The target was thioredoxin from Actinomycetota.

Target sequence: MITLTTENFEEQVLKSDQPVLVDFWAEWCGPCRMVAPVLEQIEAERGLTIGKLNTDENPEIMAKYGVMGIPTLILFENGEPVKRVVGAKPKRLLESDLGLV

Starting sequence of the 80-residue minibinder: DDREFRVYVELFRRLRRALRENGFPRMPGMMYVFLFRKFERFLAERGVESYEDVSDEDVEEYVRYVRENFPELEREFLRQ

Predicted starting complex, target first:
């Protein structure tokens, strides 16, 4: 997974010609740790580009995209958010909510 | 779109910097997001329609608003 920051977000996400799933997380977030292994599986199985963004280090991005709670996943396509999933979910529900099935 | 992104990021950073310079502690990212969302409403109520038009006075007035309405955020154990 890619480590996203405010400095690389435009290039890695907004200007990407591939779909990018962004995981908004923080160190204090227990449920965020439960989502990480699910995302590793999805990345390995589907080849989906996945990045993670630390919200304490990059609150600007959290604010810009209206993220009010973590974990939150946003799928970007052509520089635009197209799907959002709030909270930790089992892999099958997460894939369904993201339109991967 | 990319100009809009950069203007947004810069304004957010201006507010965070102003809070820090006025004695507020480092806060969790969610708290800065909360305060920035209220800043957006504050700006709208003052008739500011573009983030490029936000003045230093607008930021300073909002910092005073935060101090008056959220005084707990300014205090630290080692207050001054």
């Amino acid at each position: 997974m890619i480590t996203l920051t405010t400095e690389n977000f435009e290039e890695q996400v907004l200007k990407s010609d591939q779909p990018v799933l962004v995981d908004f997380w923080a160190e204090w977030c227990g449920p965020c740790r439960m989502v990480a292994p699910v995302l590793e599986q999805i990345e390995a199985e589907r080849g989906l580009t996945i990045g993670k963004l630390n919200t304490d280090e990059n609150p600007e991005i959290m604010a810009k995209y209206g993220v009010m709670g973590i974990p939150t996943l946003i799928l970007f396509e052509n520089g635009e958010p197209v799907k959002r999933v709030v909270g930790a979910k089992p892999k099958r529900l997460l894939e369904s909510d993201l339109g991967l099935v | 779109d990319d100009r809009e992104f950069r203007v947004y990021v810069e304004l957010f950073r201006r507010l965070r910097r102003a809070l820090r310079e006025n004695g507020f502690p480092r806060m969790p990212g969610m708290m800065y997001v909360f305060l920035f969302r209220k800043f957006e409403r504050f700006l709208a109520e003052r008739g500011v329609e573009s983030y490029e038009d936000v003045s230093d006075e607008d930021v300073e007035e909002y910092v005073r608003y935060v101090r008056e309405n959220f005084p707990e955020l300014e205090r630290e154990f080692l207050r001054q």

All structures and effects described below were predicted by a structural model and, although plausible, have not been verified by experiment.

## F5I and R6L

The double mutant F5I/R6L ranked far lower than the starting design and could not be placed confidently on the target. In the binder's first helix, F5 had packed against target F9, E10, L14 and I61, while R6 had formed a salt bridge with target E10. Isoleucine offers less surface than an aromatic ring and leucine cannot pair with a carboxylate, so either substitution may have been responsible.

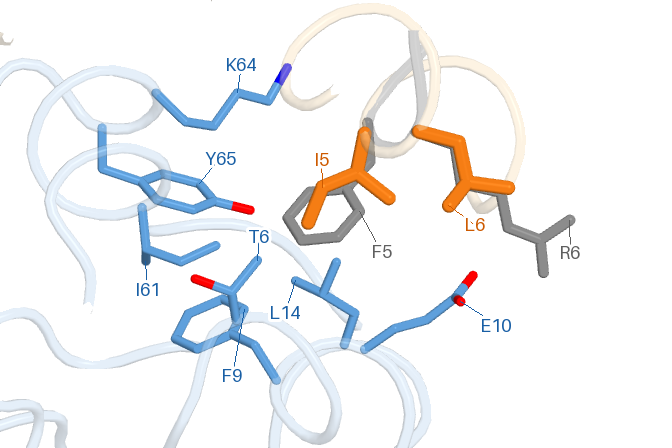
F5I and R6L near target F9, E10, L14 and I61, with old side chains in gray, new ones in orange and target residues in blue. These views use one predicted model apiece and draw its polar contacts as dashes; the description keeps to bonds found in a majority of the models.

## D1T and R37P

Combining D1T with R37P was computed to be highly unfavorable, leaving no reliable binding mode. Binder D1 had made no persistent contact, whereas R37, in the second helix, had hydrogen-bonded to the backbone of target A63. Proline would remove that bond and probably distort the helix, although its effect was not separated from that of D1T.

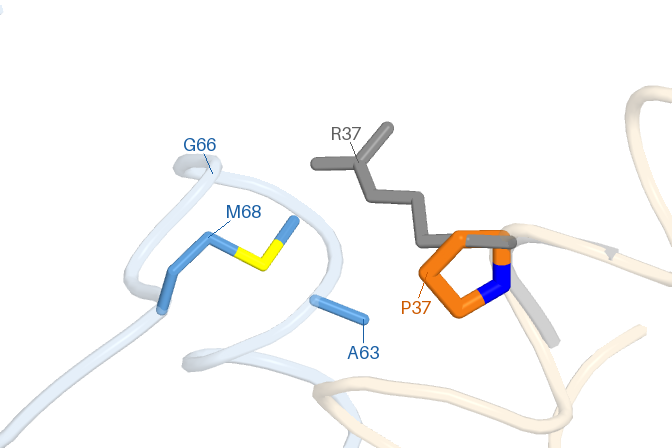
R37P near target A63, G66 and M68, with the mutant superimposed on the earlier pose.

## G29F

With G29F, the modelled interface deteriorated severely and the binder's position became uncertain. The backbone of G29, in the second helix, had hydrogen-bonded to target D56. Glycine allows a very close approach, which a phenyl ring probably obstructed.

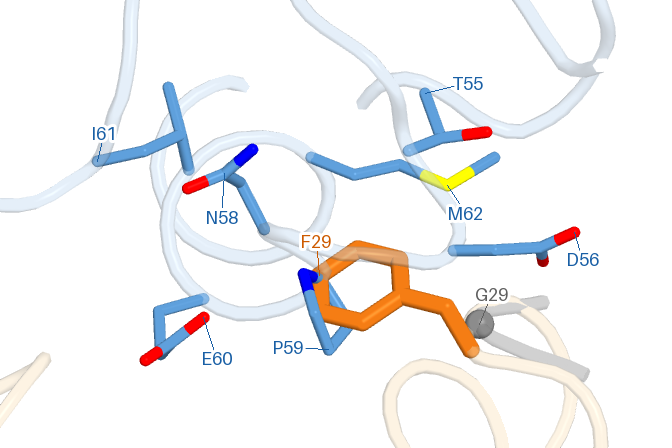
G29F near target T55, D56 and P59, with the mutant overlaid on the earlier pose.

## M30A

The M30A mutant was a much poorer predicted binder, for which no convincing complex emerged. Binder M30 had rested against target W28 and M62. Methionine is long and flexible enough to fit around such nonpolar groups, and alanine was presumably too short to reach them.

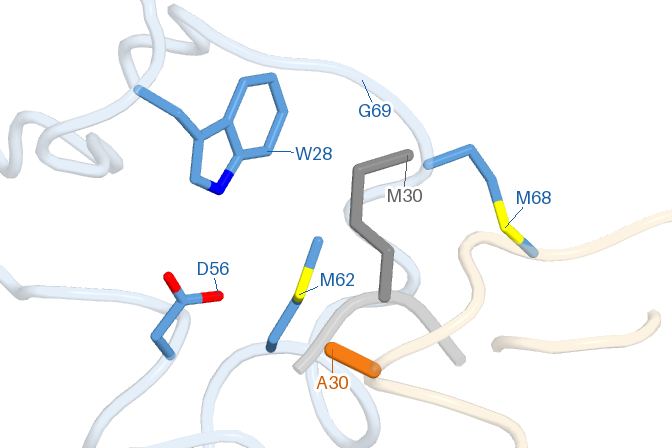
M30A near target W28 and M62.

## L78E

Predicted binding was essentially unchanged by L78E. Neither leucine nor glutamate at this position in the binder's third helix contacted the target consistently. The starting design remained the parent sequence.

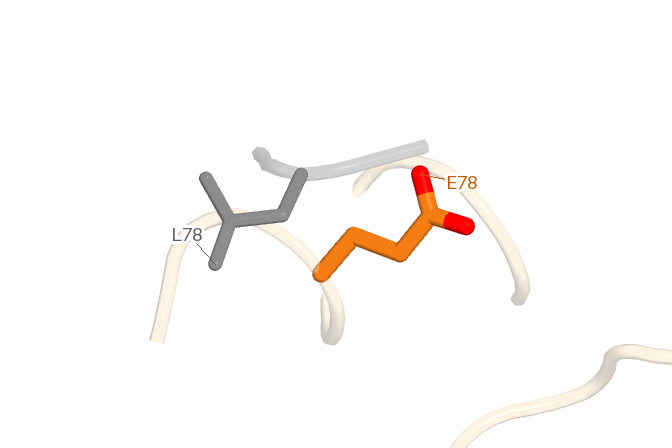
L78E, with the old binder overlaid on the new pose and no target residue close enough to be drawn.

## D2N

The D2N mutant ranked higher and became the parent sequence. At the beginning of the first helix, binder D2 had lain against target E10, bringing like charges together. Asparagine retained the packing, hydrogen-bonded to E10 and also reached target L14. The gain probably arose because a neutral amide of similar size replaced repulsion with a hydrogen bond.

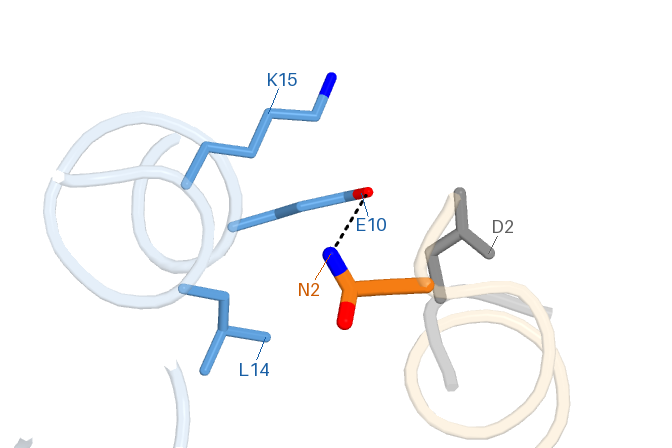
D2N beside target E10, L14 and K15.

## R37Q

R37Q sharply reduced predicted binding. In the current parent sequence, R37 had no stable target contact, and glutamine only grazed target M68. Differences appeared elsewhere: binder Y8 lost its hydrogen bond to the target A63 backbone, instead bonding to the backbone of target E60 and packing against that residue. Binder M30 also parted from target W28, and binder N2 from target L14. This suggested a shift across the interface, although the local contacts did not reveal its cause.

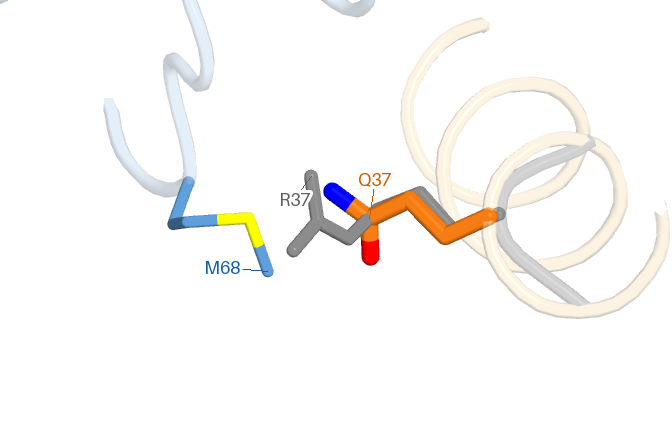
R37Q near target M68.

## D1S

The substitution D1S was computed to be unfavorable. Neither side chain at the binder's N-terminus engaged the target steadily, but the neighboring N2 lost its packing against target L14. Aspartate may have helped stabilize the start of the helix, as acidic residues often do, but this remained conjecture.

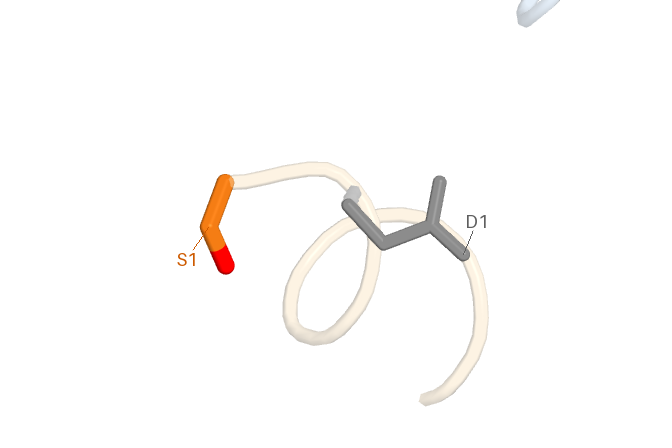
D1S, with the old binder superimposed on the new pose and no target residue within drawing range.

## R26K

The R26K mutant ranked about level with the parent sequence and was not retained. The substitution conserved the positive charge in a binder loop, where neither residue made lasting contact with the target.

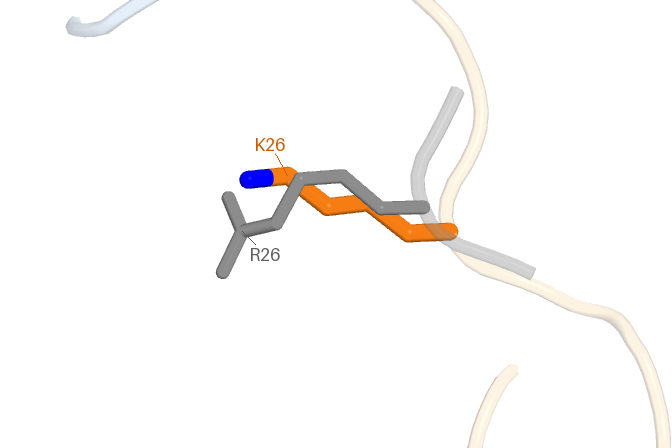
R26K, with no target residue near enough to be shown.

## V9K and Y32W

Together, V9K and Y32W produced a far poorer predicted binder with no well-defined placement. Binder V9, in the first helix, had packed against target T6 and E60, while Y32, in the second, had only brushed target P59. Lysine might have paired with E60, but it is much longer than valine, and tryptophan also added bulk. Crowding at either position was plausible.

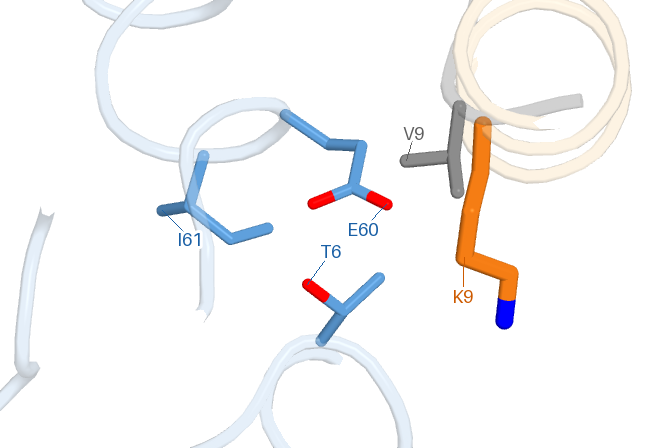
V9K near target T6, E60 and I61.

## Y8K and M30V

The modelled interface deteriorated greatly with Y8K and M30V, and no orientation was predicted with confidence. Binder Y8 had packed against target A63 and K64 and hydrogen-bonded to their backbone. Lysine removed the ring and introduced a positive charge near K64, while valine shortened the side chain that had reached target W28 and M62. The latter change recalled M30A, but the two contributions could not be distinguished.

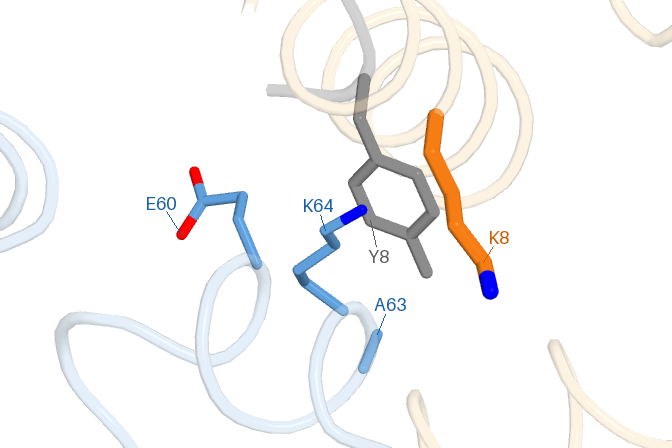
Y8K near target E60, A63 and K64.

## Y8F

Y8F alone ranked far lower, again without a dependable complex. Phenylalanine preserved the aromatic ring but lacked the hydroxyl group. The hydrogen bonding from binder Y8 to the backbone of target A63 and K64 therefore appeared important, with a ring alone insufficient to anchor the helix.

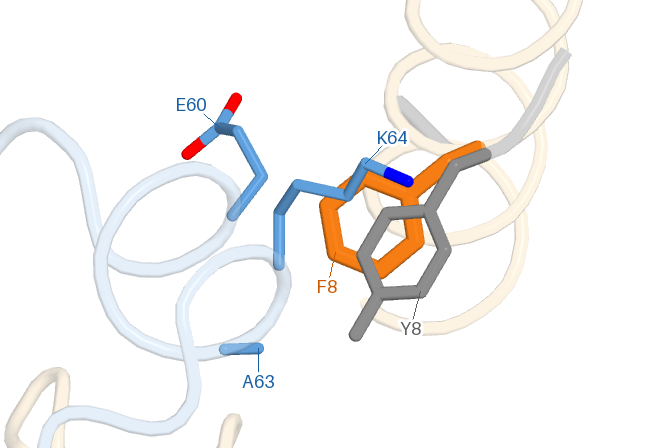
Y8F near target E60, A63 and K64, with the mutant laid over the earlier pose.

## E4I

Predicted binding was greatly reduced by E4I. Both glutamate and isoleucine at this first-helix position made only marginal contact with target K64, although binder R6 now lay close to the similarly charged target K15. That repulsion and a lost attraction to K64 may have contributed, but the contacts did not account for so large an effect.

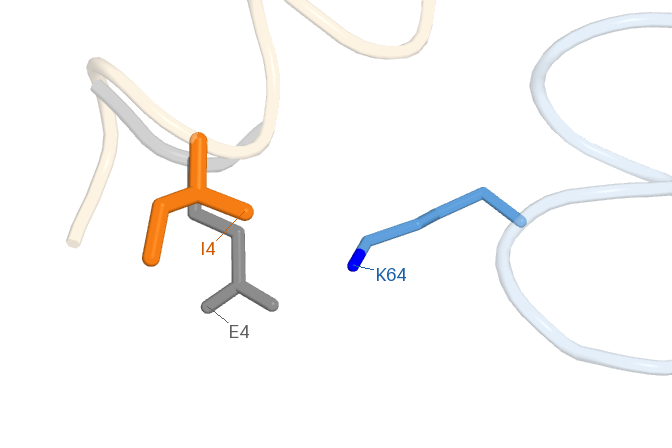
E4I near target K64.

## R6V

R6V was computed to be strongly unfavorable. The salt bridge from binder R6 to target E10 disappeared, valine made no steady contact in its place, and binder N2 no longer packed against target L14. Together with the earlier mutant containing R6L, this suggested that the position needed a long, positively charged side chain.

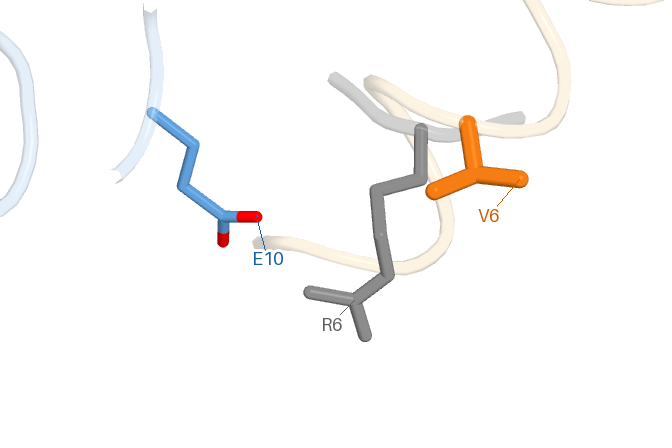
R6V near target E10.

## E21R

The E21R mutant was a better predicted binder and replaced the parent sequence, with N2 carried forward. Neither residue at this position in the binder's first helix had a persistent target contact, so direct interactions did not explain the gain. The charge reversal may have suited the acidic target surface at a distance.

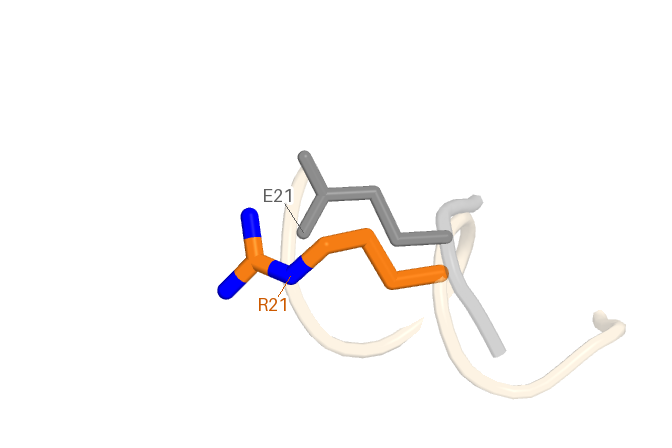
E21R, with no target residue close enough to appear.

## G29H

The G29H mutant ranked far below the new parent sequence and could not be positioned reliably. Like phenylalanine, histidine introduced a ring where the binder backbone had hydrogen-bonded to target D56. The similar outcomes of polar and nonpolar rings pointed to a lack of space.

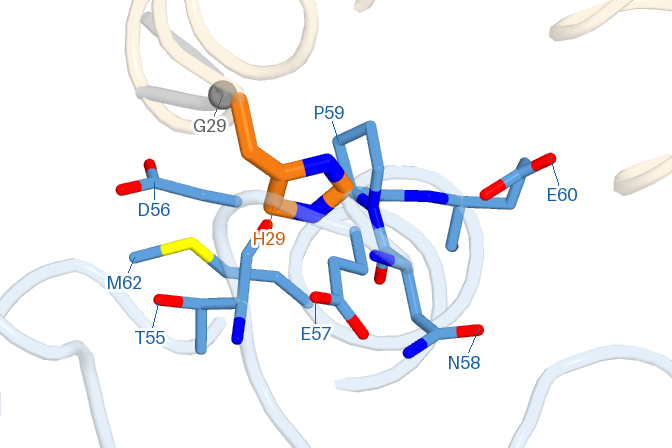
G29H near target T55, D56 and E57, with the mutant superimposed on the earlier pose.

## E10D and V33A

The modelled interface improved with the binder substitutions E10D and V33A, and both were retained. Binder position 10 had no stable target contact before or after. In the second helix, V33 had packed against target P59, M62 and A63, whereas alanine kept only M62 and A63. Binder N2 also lost contact with target L14, so that interaction was evidently dispensable. A smaller residue may have let the helix settle more comfortably, but the gain could not be assigned to either substitution.

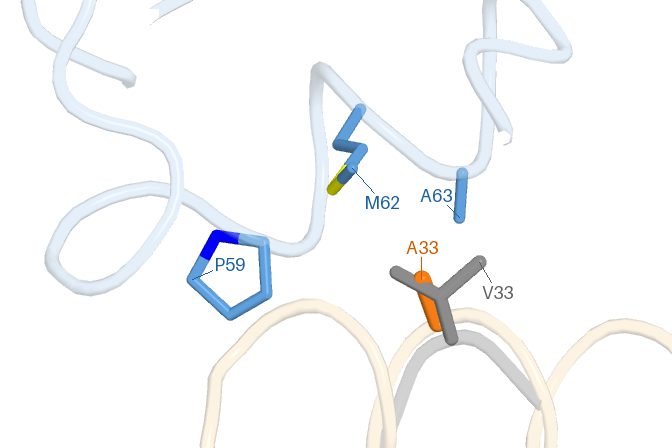
V33A beside target P59, M62 and A63.

## Final design and preferences of the target

The best design carried D2N, E10D, E21R and V33A. It ranked far higher than the starting design, and its interface was predicted with confidence.

Final sequence: DNREFRVYVDLFRRLRRALRRNGFPRMPGMMYAFLFRKFERFLAERGVESYEDVSDEDVEEYVRYVRENFPELEREFLRQ

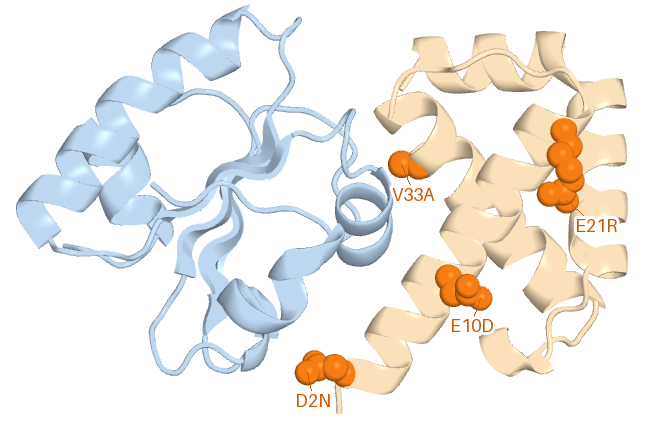
The final complex, with the target in pale blue, the binder in pale orange and side chains differing from the start as orange spheres.

The predictions favored a first helix that complemented the target's acidic residues. Target E10 was best met by a neutral hydrogen-bonding residue at binder position 2 and arginine at position 6. Binder R13 formed salt bridges with target E7 and E60, and R16 with E60, although neither was varied. Nonpolar packing came from binder F5 against target F9, L14 and I61, from V9 against T6 and E60, and from F12 against P59, E60 and A63. These roles rested mainly on the modelled structure, since none was tested singly. Position 8 called for tyrosine, whose hydroxyl could bond to the backbone of target A63 and K64.

In the second helix, the predictions favored glycine at position 29 beside target D56 and a long nonpolar side chain at position 30 against target W28 and M62. A small residue sufficed at position 33, and arginine was preferred at position 37, where it finally packed against target M68. Changes to avoid included a negative charge at position 2, rings at position 29, shorter side chains at positions 6 and 30, and loss of the Y8 hydroxyl. Binder D1 and E4 were also best preserved, despite making little or no direct contact with the target.